User: Which surface of the target does this nanobody cover? The target is a RimM N-terminal domain-containing protein from a Gemmatimonadota bacterium.

Target: MAREGRDADRYGALAPQEGRRTRQINASARDARRVVGRLRKPHGQHGEVAVFPLVEKPGTVFVPKARLYVLDEDRKVVAGPLVIARRRSYHREWLLGFEGVTSREAVEAWRDQLVAVDE

Starting nanobody: QLQLVESGGGLVQAGGSLRLSCTASGSTYAMGWFRQGPGKEREFVASITVRYGDTYYADSVKGRFTISRDNAKNTLYLQMNSLKSEDTAVYYCAANLVPSSLRNFDHWGKGTRVTVSS

Folding the sequences together gives this model.
């Protein structure tokens, strides 16, 4: 089973393709979230997270006041918005801090999950 | 300590409407409604983020229920329209004080009962 990719993206078939409604696609604004990164791991003890960018120009996305939404494996929003309060690039990642998020425990639950922005 | 006080529950006929309220005693990041019907586990109904007003609904209530907030009064609402007998439940107000889950909450009210008669 150990499939690592986000097959939902490639869908083969996905959106568990037999899903009935997925064949009758409605383009609503709420469905237009764009994945921009992955919350790799907590950084430090004060709620910062190392985020691996999944877009070409992350400096235009990971900006103060941007709202990030944490997605589960089915691309449903399970947390957020996380509002960027602090950001800096660091090697191939970005270290992000979020308004009101001040502890490592708060961010540990989001390890390895995707984040998205509204289009 | 955060307190959440629900009101507005009662008996209503199917097809009718009811509005629930929940007043929070302090600042919250997100609030939500859950319900527990007879013989069922508690389930998510809707949630809203306080600052930005993003809303999320369970599929079973989408289009019939509307979650909203009056930020000045620190009060959460659930407008329930087109009520069905399946909506009979104790409805719970819930909140998180910091950015966290929109489907699991740390603070809970005591609930208000809604009974939908056919």
């Amino acid at each position: 089973m150990a499939r690592e990719g986000r097959d939902a993206d490639r869908y083969g078939a996905l959106a568990p393709q037999e899903g009935r409604r997925t064949r009758q696609i409605n383009a609503s604004a709420r469905d237009a979230r764009r994945v921009v990164g992955r919350l790799r791991k907590p950084h430090g003890q004060h709620g910062e997270v190392a985020v691996f960018p999944l877009v070409e120009k992350p400096g235009t996305v990971f900006v103060p006041k941007a709202r990030l939404y944490v997605l589960d494996e089915d691309r449903k929003v399970v947390a957020g918005p996380l509002v960027i309060a602090r950001r800096r690039s660091y090697h191939r990642e970005w270290l992000l801090g979020f308004e009101g998020v001040t502890s490592r425990e708060a961010v540990e639950a989001w390890r390895d999950q995707l984040v998205a922005v509204d289009e | 300590q955060l307190q959440l006080v629900e009101s507005g529950g009662g008996l209503v006929q199917a097809g009718g409407s009811l509005r629930l309220s929940c007043t929070a005693s302090g600042s919250t990041y997100a609030m939500g409604w859950f319900r527990q019907g007879p013989g069922k586990e508690r389930e998510f109904v809707a949630s809203i983020t306080v600052r930005y007003g993003d809303t999320y609904y369970a599929d079973s209530v989408k289009g019939r229920f509307t979650i909203s907030r009056d930020n000045a009064k620190n009060t959460l609402y659930l407008q329930m329209n087109s009520l069905k007998s399946e909506d009979t439940a104790v409805y719970y107000c819930a909140a998180n004080l910091v950015p966290s889950s929109l489907r699991n909450f740390d603070h809970w009210g005591k609930g208000t009962r809604v009974t939908v008669s056919s």

Reply: It covers a largely nonpolar target loop running from Lys76 to Pro81. Around this lie the target's strand residues Arg33, Arg67, Tyr69, Leu82 and Val83, a second loop from Glu99 to Val101, and Trp110 on a helix. Numbering is sequential along each chain, with no antibody scheme. All structures and binding effects here come from computation rather than measurement.

User: What does the binder swap Leu102→Trp do?

Reply: Leu102 rests against target Ala79 and shares a backbone hydrogen bond with target Val78. With tryptophan, predicted binding is greatly reduced, and no reliable pose emerges. The large double ring probably cannot fit where the two backbones run so close.

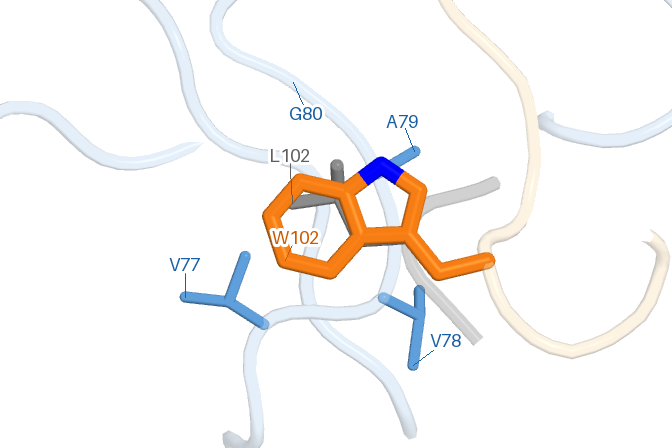
Binder Leu102→Trp is overlaid on the earlier pose, with the old side chain gray, the new one orange and target Val77 to Gly80 blue. In every panel, a dashed line is a polar contact in that particular model; the description keeps to bonds found in a majority of the models.

User: What about Tyr52→Phe?

Reply: Binder Tyr52 lies against target Arg67 and Pro81. This candidate comes out ahead in the prediction and becomes the best design so far. The pose shifts, and Phe52 keeps both contacts while also reaching target Val83. Shedding the hydroxyl may let the ring settle more closely onto this nonpolar patch.

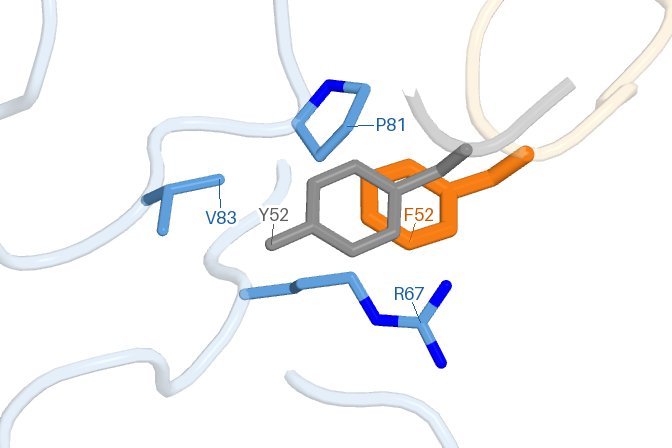
Binder Tyr52→Phe is shown with target Arg67, Pro81 and Val83.

User: With Phe52 in place, how do Val98→Ala and Ser100→Asp fare together?

Reply: Binder Val98 only grazes target Gly100, and binder Ser100 lightly brushes target Ala79, Gly80 and Trp110. Predicted affinity decreases sharply, leaving no dependable pose. Burying a charge beside those nonpolar residues could be costly, but the effects of the two swaps cannot be separated.

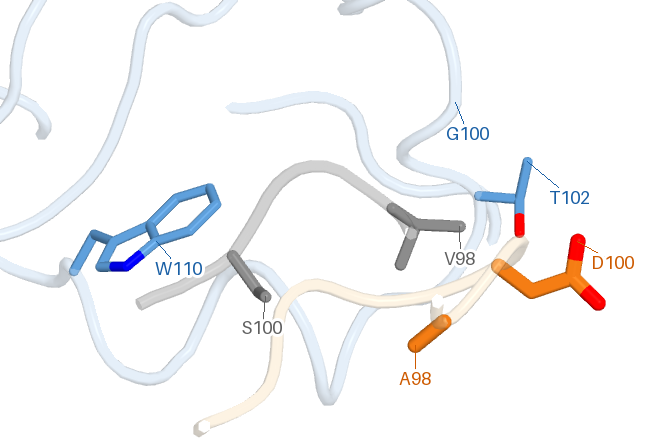
Binder Val98→Ala and Ser100→Asp are overlaid on the earlier pose near target Gly100, Thr102 and Trp110.

User: And Ser101→Gly?

Reply: Binder Ser101 makes faint contact with target Val78 and Ala79. The swap is expected to hurt. Glycine skims the same residues, but binder Arg103 loses a hydrogen bond to the backbone of target Val77. Glycine's extra flexibility may loosen this stretch of the binder loop.

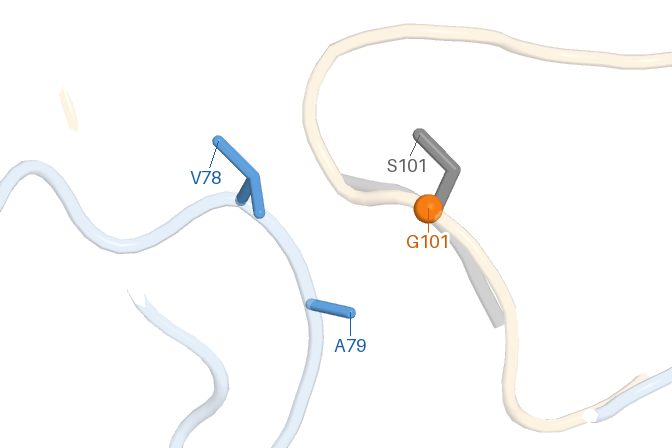
Binder Ser101→Gly appears beside target Val78 and Ala79.

User: What happens with Phe52→Met plus Pro99→Ser?

Reply: Binder Phe52 covers target Arg67, Pro81 and Val83, while binder Pro99 sits against target Gly100 and Val101. The pair falls far behind in the prediction, and its placement is uncertain. Both swaps trade a rigid ring for something more flexible, so either could spoil the fit.

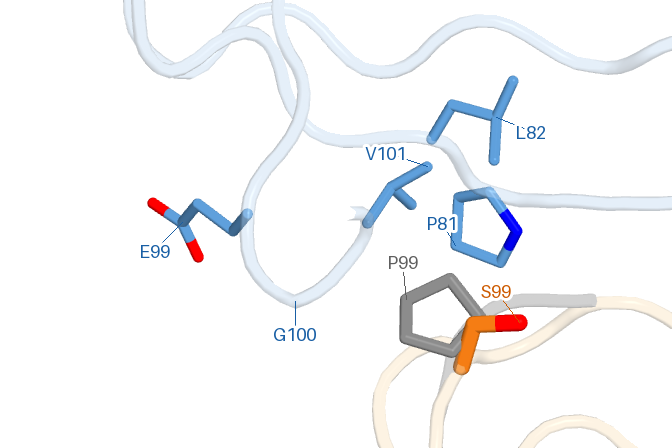
Binder Pro99→Ser is overlaid on the earlier pose among target Pro81, Leu82 and Glu99 to Val101.

User: How does Leu102→Ile compare?

Reply: In the best design so far, binder Leu102 touches target Val78 and Ala79, with its backbone bonded to Val78. Predicted binding is improved, so Ile102 is carried forward. It retains that bond and now lies against target Val77 and Val78, while binder Ser101 gains a hydrogen bond to the Val78 backbone. Isoleucine branches close to the main chain and favors extended conformations, which may help align the two loops.

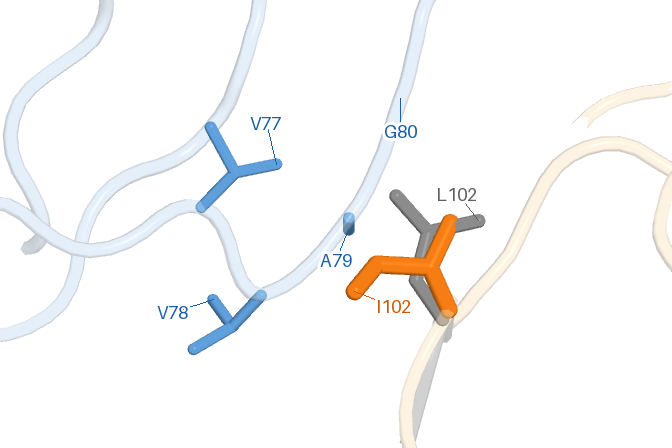
Binder Leu102→Ile is shown along target Val77 to Gly80.

User: What does Arg51→Gly do?

Reply: Binder Arg51 forms a salt bridge with target Glu99. Replacing it is expected to hurt badly, and no convincing complex is modelled. Glycine offers neither the charge nor the reach, which likely explains the loss, though a more flexible backbone could contribute.

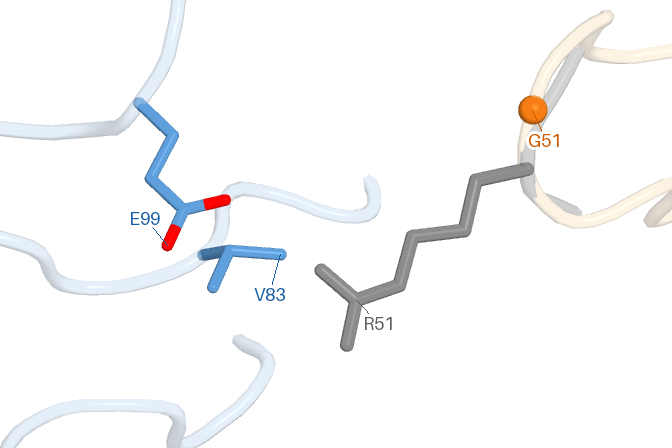
Binder Arg51→Gly appears with target Val83 and Glu99.

User: And Pro99→Ala on its own?

Reply: Binder Pro99 nestles against target Gly100 and Val101. Predicted affinity decreases. Alanine makes only glancing contact with target Pro81, Leu82, Glu99, Val101 and Trp110. Proline's ring probably both fills this space and holds the binder loop in shape.

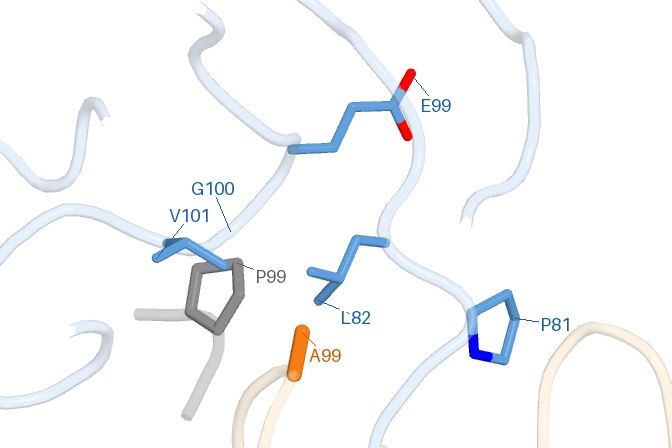
Binder Pro99→Ala is shown among target Pro81, Leu82 and Glu99 to Val101.

User: Suppose Phe52→Glu comes with Asp54→Gln?

Reply: Binder Phe52 rests on target Arg67, Pro81 and Val83. Binder Asp54 forms a salt bridge with target Arg33 and both touches and hydrogen-bonds to target Tyr69, although the target's similarly charged Asp118 is close. Predicted binding is much reduced, with no trustworthy pose. One swap puts charge on a largely nonpolar patch and the other removes a charge pair, so either may be responsible.

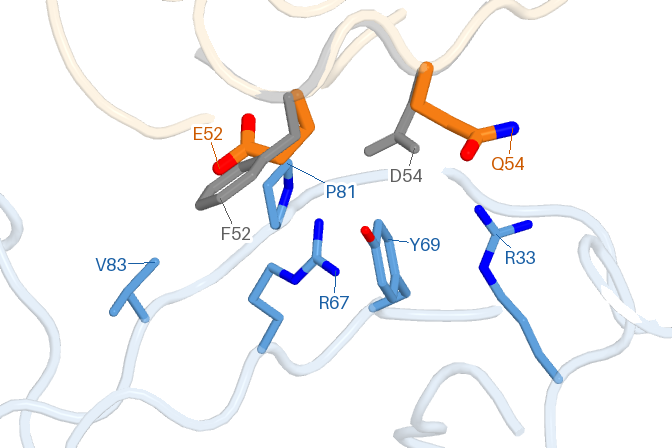
Binder Phe52→Glu and Asp54→Gln are overlaid on the earlier pose by target Arg33, Arg67, Tyr69, Pro81 and Val83.

User: What about Tyr29→Leu?

Reply: Binder Tyr29 hydrogen-bonds to the target backbone at Gly80 and Pro81. Leucine comes out far behind in the prediction and gives no settled pose. Being shorter and branched, it probably cannot meet this stretch of backbone as a flat aromatic side chain does.

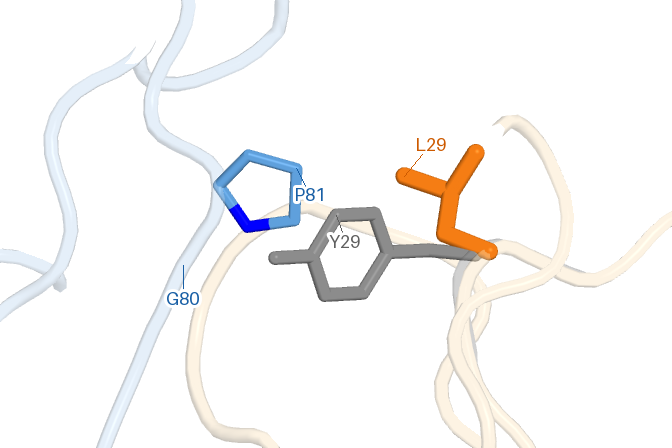
Binder Tyr29→Leu is overlaid on the earlier pose beside target Gly80 and Pro81.

User: How do Val98→Tyr and Ile102→Leu do together?

Reply: Binder Val98 just brushes target Gly100, while binder Ile102 contacts target Val77 and Val78 and bonds to the latter's backbone. Predicted binding is reduced. Tyr98 adds no real contact. Leu102 keeps the backbone bond but returns to target Val78 and Ala79, and binder Ser101 loses its hydrogen bond. The earlier comparison at 102 suggests leucine accounts for at least part of this.

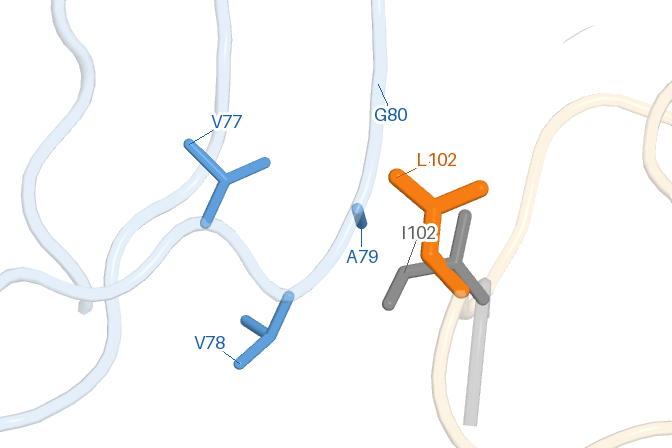
Binder Ile102→Leu appears along target Val77 to Gly80.

User: And Tyr29→Arg?

Reply: This replaces the binder tyrosine that bonds to the backbone of target Gly80 and Pro81. Predicted affinity decreases steeply, and the binder cannot be placed with confidence. Arginine can donate hydrogen bonds too, so that ability alone seems insufficient here, and its charge or flexibility may suit the spot poorly.

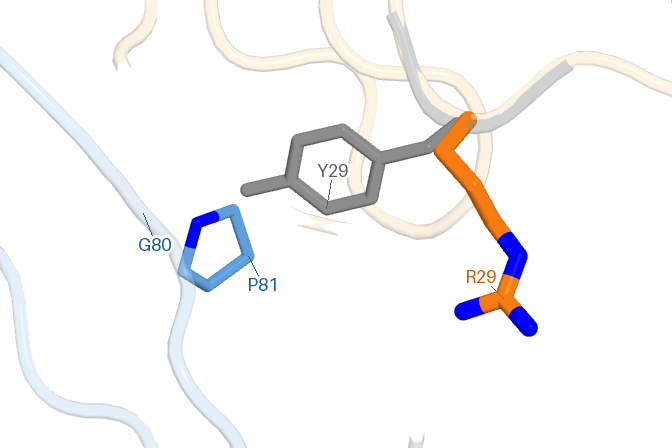
Binder Tyr29→Arg is overlaid on the earlier pose next to target Gly80 and Pro81.

User: What of Asp54→Phe with Val98→Thr?

Reply: Binder Asp54 engages target Arg33 and Tyr69, whereas binder Val98 hardly reaches target Gly100. The combination is expected to hurt severely and yields no reliable pose. Replacing a salt bridge with a bulky ring is a plausible cause, though the threonine's share is unknown.

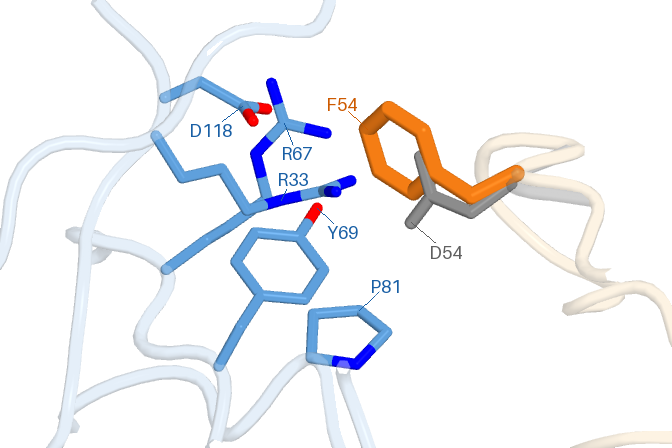
Binder Asp54→Phe is overlaid on the earlier pose among target Arg33, Arg67, Tyr69, Pro81 and Asp118.

User: And Asp54→Asn with Ser100→Arg?

Reply: Binder Asp54 again has target Arg33 and Tyr69 as partners, and binder Ser100 sits lightly by target Ala79, Gly80 and Trp110. This candidate lands far behind in the prediction, without a clear pose. Asparagine keeps aspartate's shape but lacks its charge, and arginine needs much more room than serine. Either change could be the cause.

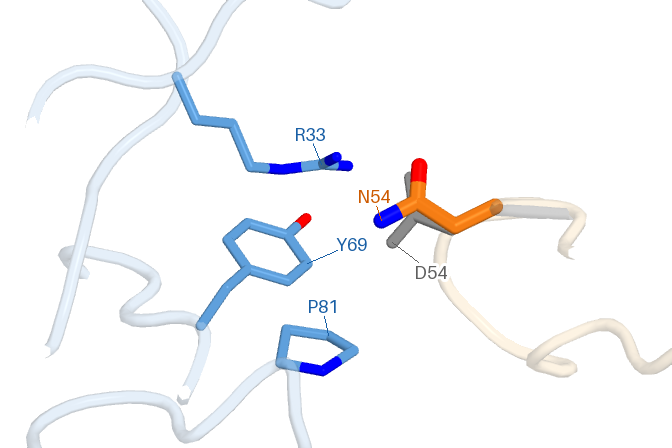
Binder Asp54→Asn is overlaid on the earlier pose near target Arg33, Tyr69 and Pro81.

User: What happens with Tyr29→Phe and Arg103→Lys?

Reply: Binder Tyr29 bonds to the backbone of target Gly80 and Pro81. In the best design so far, binder Arg103 forms a salt bridge with target Asp72 and leans on target Val78. Predicted affinity increases, and both swaps are carried forward. Phe29 lies against Gly80 and Pro81, suggesting that the ring matters more than the hydroxyl. Lys103 loses the salt bridge and only grazes target Val77 and Val78, while binder Asp54 is no longer close to the negative charge of target Asp118. These contacts do not clearly explain the gain, and neither swap can take the credit alone.

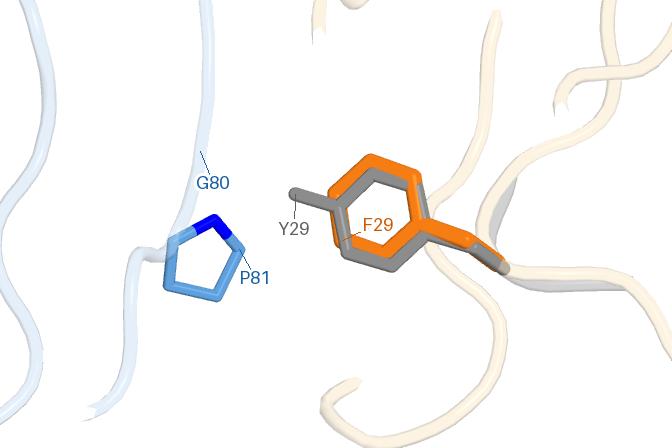
Binder Tyr29→Phe is shown with target Gly80 and Pro81.

User: From there, what does Phe29→Val do?

Reply: The binder's Phe29 ring rests on target Gly80 and Pro81. With valine, predicted binding is strongly reduced. Val29 has no consistent contact with the target, and the pose shifts, bringing binder Ile102 against target Ala79. Valine is probably too short to span the gap.

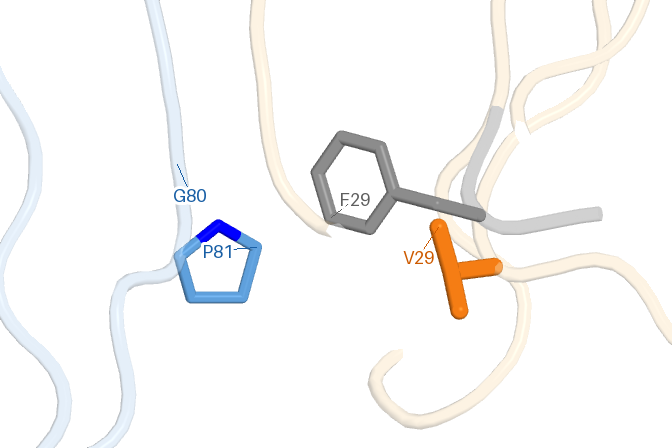
Binder Phe29→Val appears beside target Gly80 and Pro81.

User: How about Ser101→Lys?

Reply: Binder Ser101 hydrogen-bonds to the backbone of target Val78. The swap is expected to hurt a great deal. Lysine reaches target Ala109 instead, and the pose moves. Binder Pro99 gains contact with target Leu82, but binder Ser100 loses the backbone hydrogen bond it has with target Gly80. The long side chain seems to push the loops out of alignment.

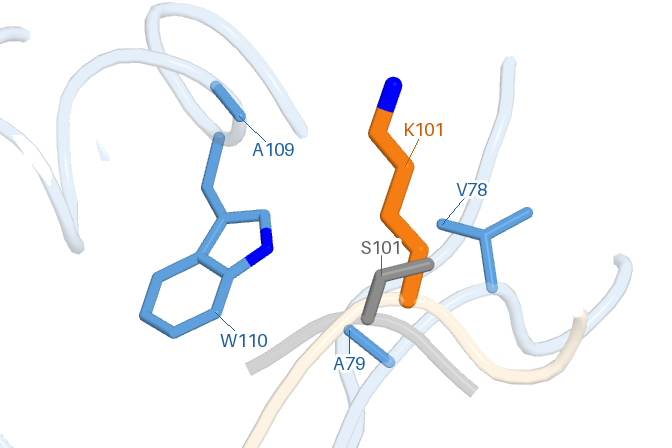
Binder Ser101→Lys is shown with target Val78, Ala79, Ala109 and Trp110.

User: What does Pro99→Ala do now that Phe29 and Lys103 are present?

Reply: Binder Pro99 still sits against target Gly100 and Val101. Alanine again comes out behind in the prediction. It makes the same faint contacts as before, and binder Arg51 now lies near the positive charge of target Lys65. Seeing the loss in both backgrounds supports a role for proline's shape.

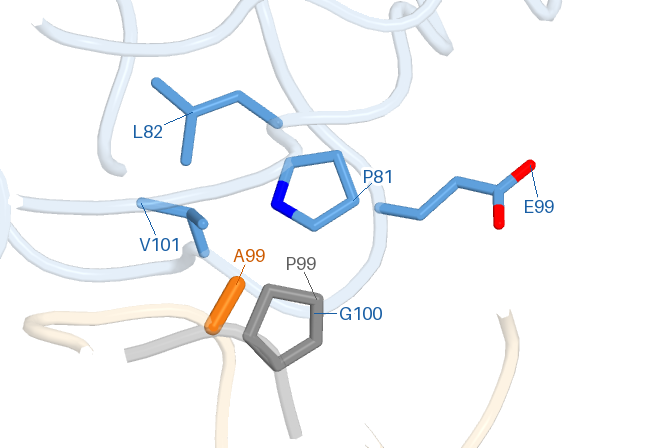
Binder Pro99→Ala appears among target Pro81, Leu82 and Glu99 to Val101.

User: And Ser101→Gln?

Reply: This removes the binder serine that bonds to the backbone of target Val78. Predicted affinity decreases sharply. Glutamine hydrogen-bonds to target Trp110, and in the shifted pose binder Pro99 meets target Leu82 and binder Ile102 meets target Ala79. However, binder Ser100 again loses its bond to target Gly80. Since neutral glutamine behaves like lysine, length is a likelier problem than charge.

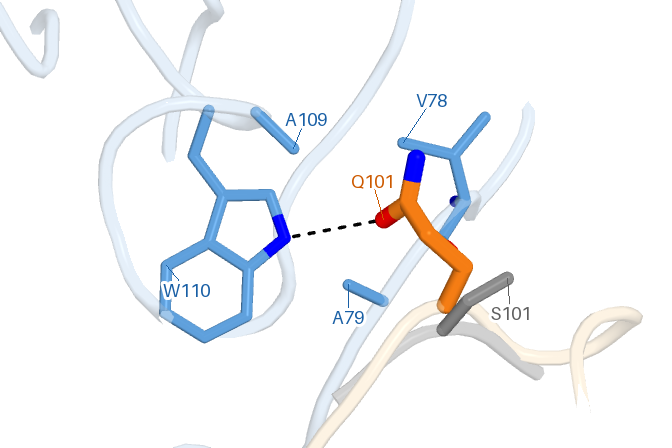
Binder Ser101→Gln is shown near target Val78, Ala79, Ala109 and Trp110.

User: Which design is best overall?

Reply: It is the candidate carrying Tyr29→Phe, Tyr52→Phe, Leu102→Ile and Arg103→Lys. Its predicted binding is greatly improved over the start, and its interface is modelled with confidence.

Final nanobody: QLQLVESGGGLVQAGGSLRLSCTASGSTFAMGWFRQGPGKEREFVASITVRFGDTYYADSVKGRFTISRDNAKNTLYLQMNSLKSEDTAVYYCAANLVPSSIKNFDHWGKGTRVTVSS

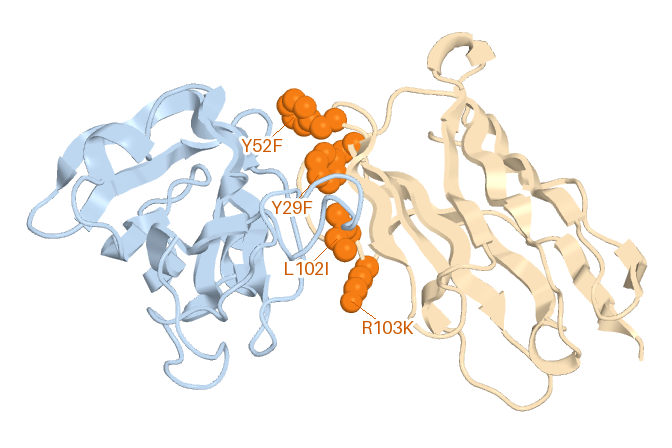
The whole final complex shows the target in pale blue and the binder in pale orange, with side chains that differ from the start as orange spheres.

User: So what does this target want from a binder?

Reply: The predictions favor aromatic rings around target Pro81, supplied by binder Phe29 and Phe52, with binder Thr49 alongside. They also favor a binder loop that closely follows the target's backbone. That means a rigid proline at 99, small serines at 100 and 101 where hydrogen bonds form to target Gly80 and Val78, and isoleucine at 102, which joins binder Tyr56 against target Val77.

Charge pairs flank this core, binder Arg51 with target Glu99 and binder Asp54 with target Arg33. The case for binder Asp54 and Ser100 is less direct, because they change only alongside other residues, and the same leaves the preferences at 98 and 103 unresolved.

The predictions argue against nonaromatic residues at 29, glycine at 51, alanine at 99, glycine or long side chains at 101, and tryptophan's bulk at 102. New contacts are not expected to help if they come at the cost of the hydrogen bonds to the target's backbone at Val78 and Gly80 made by that binder loop.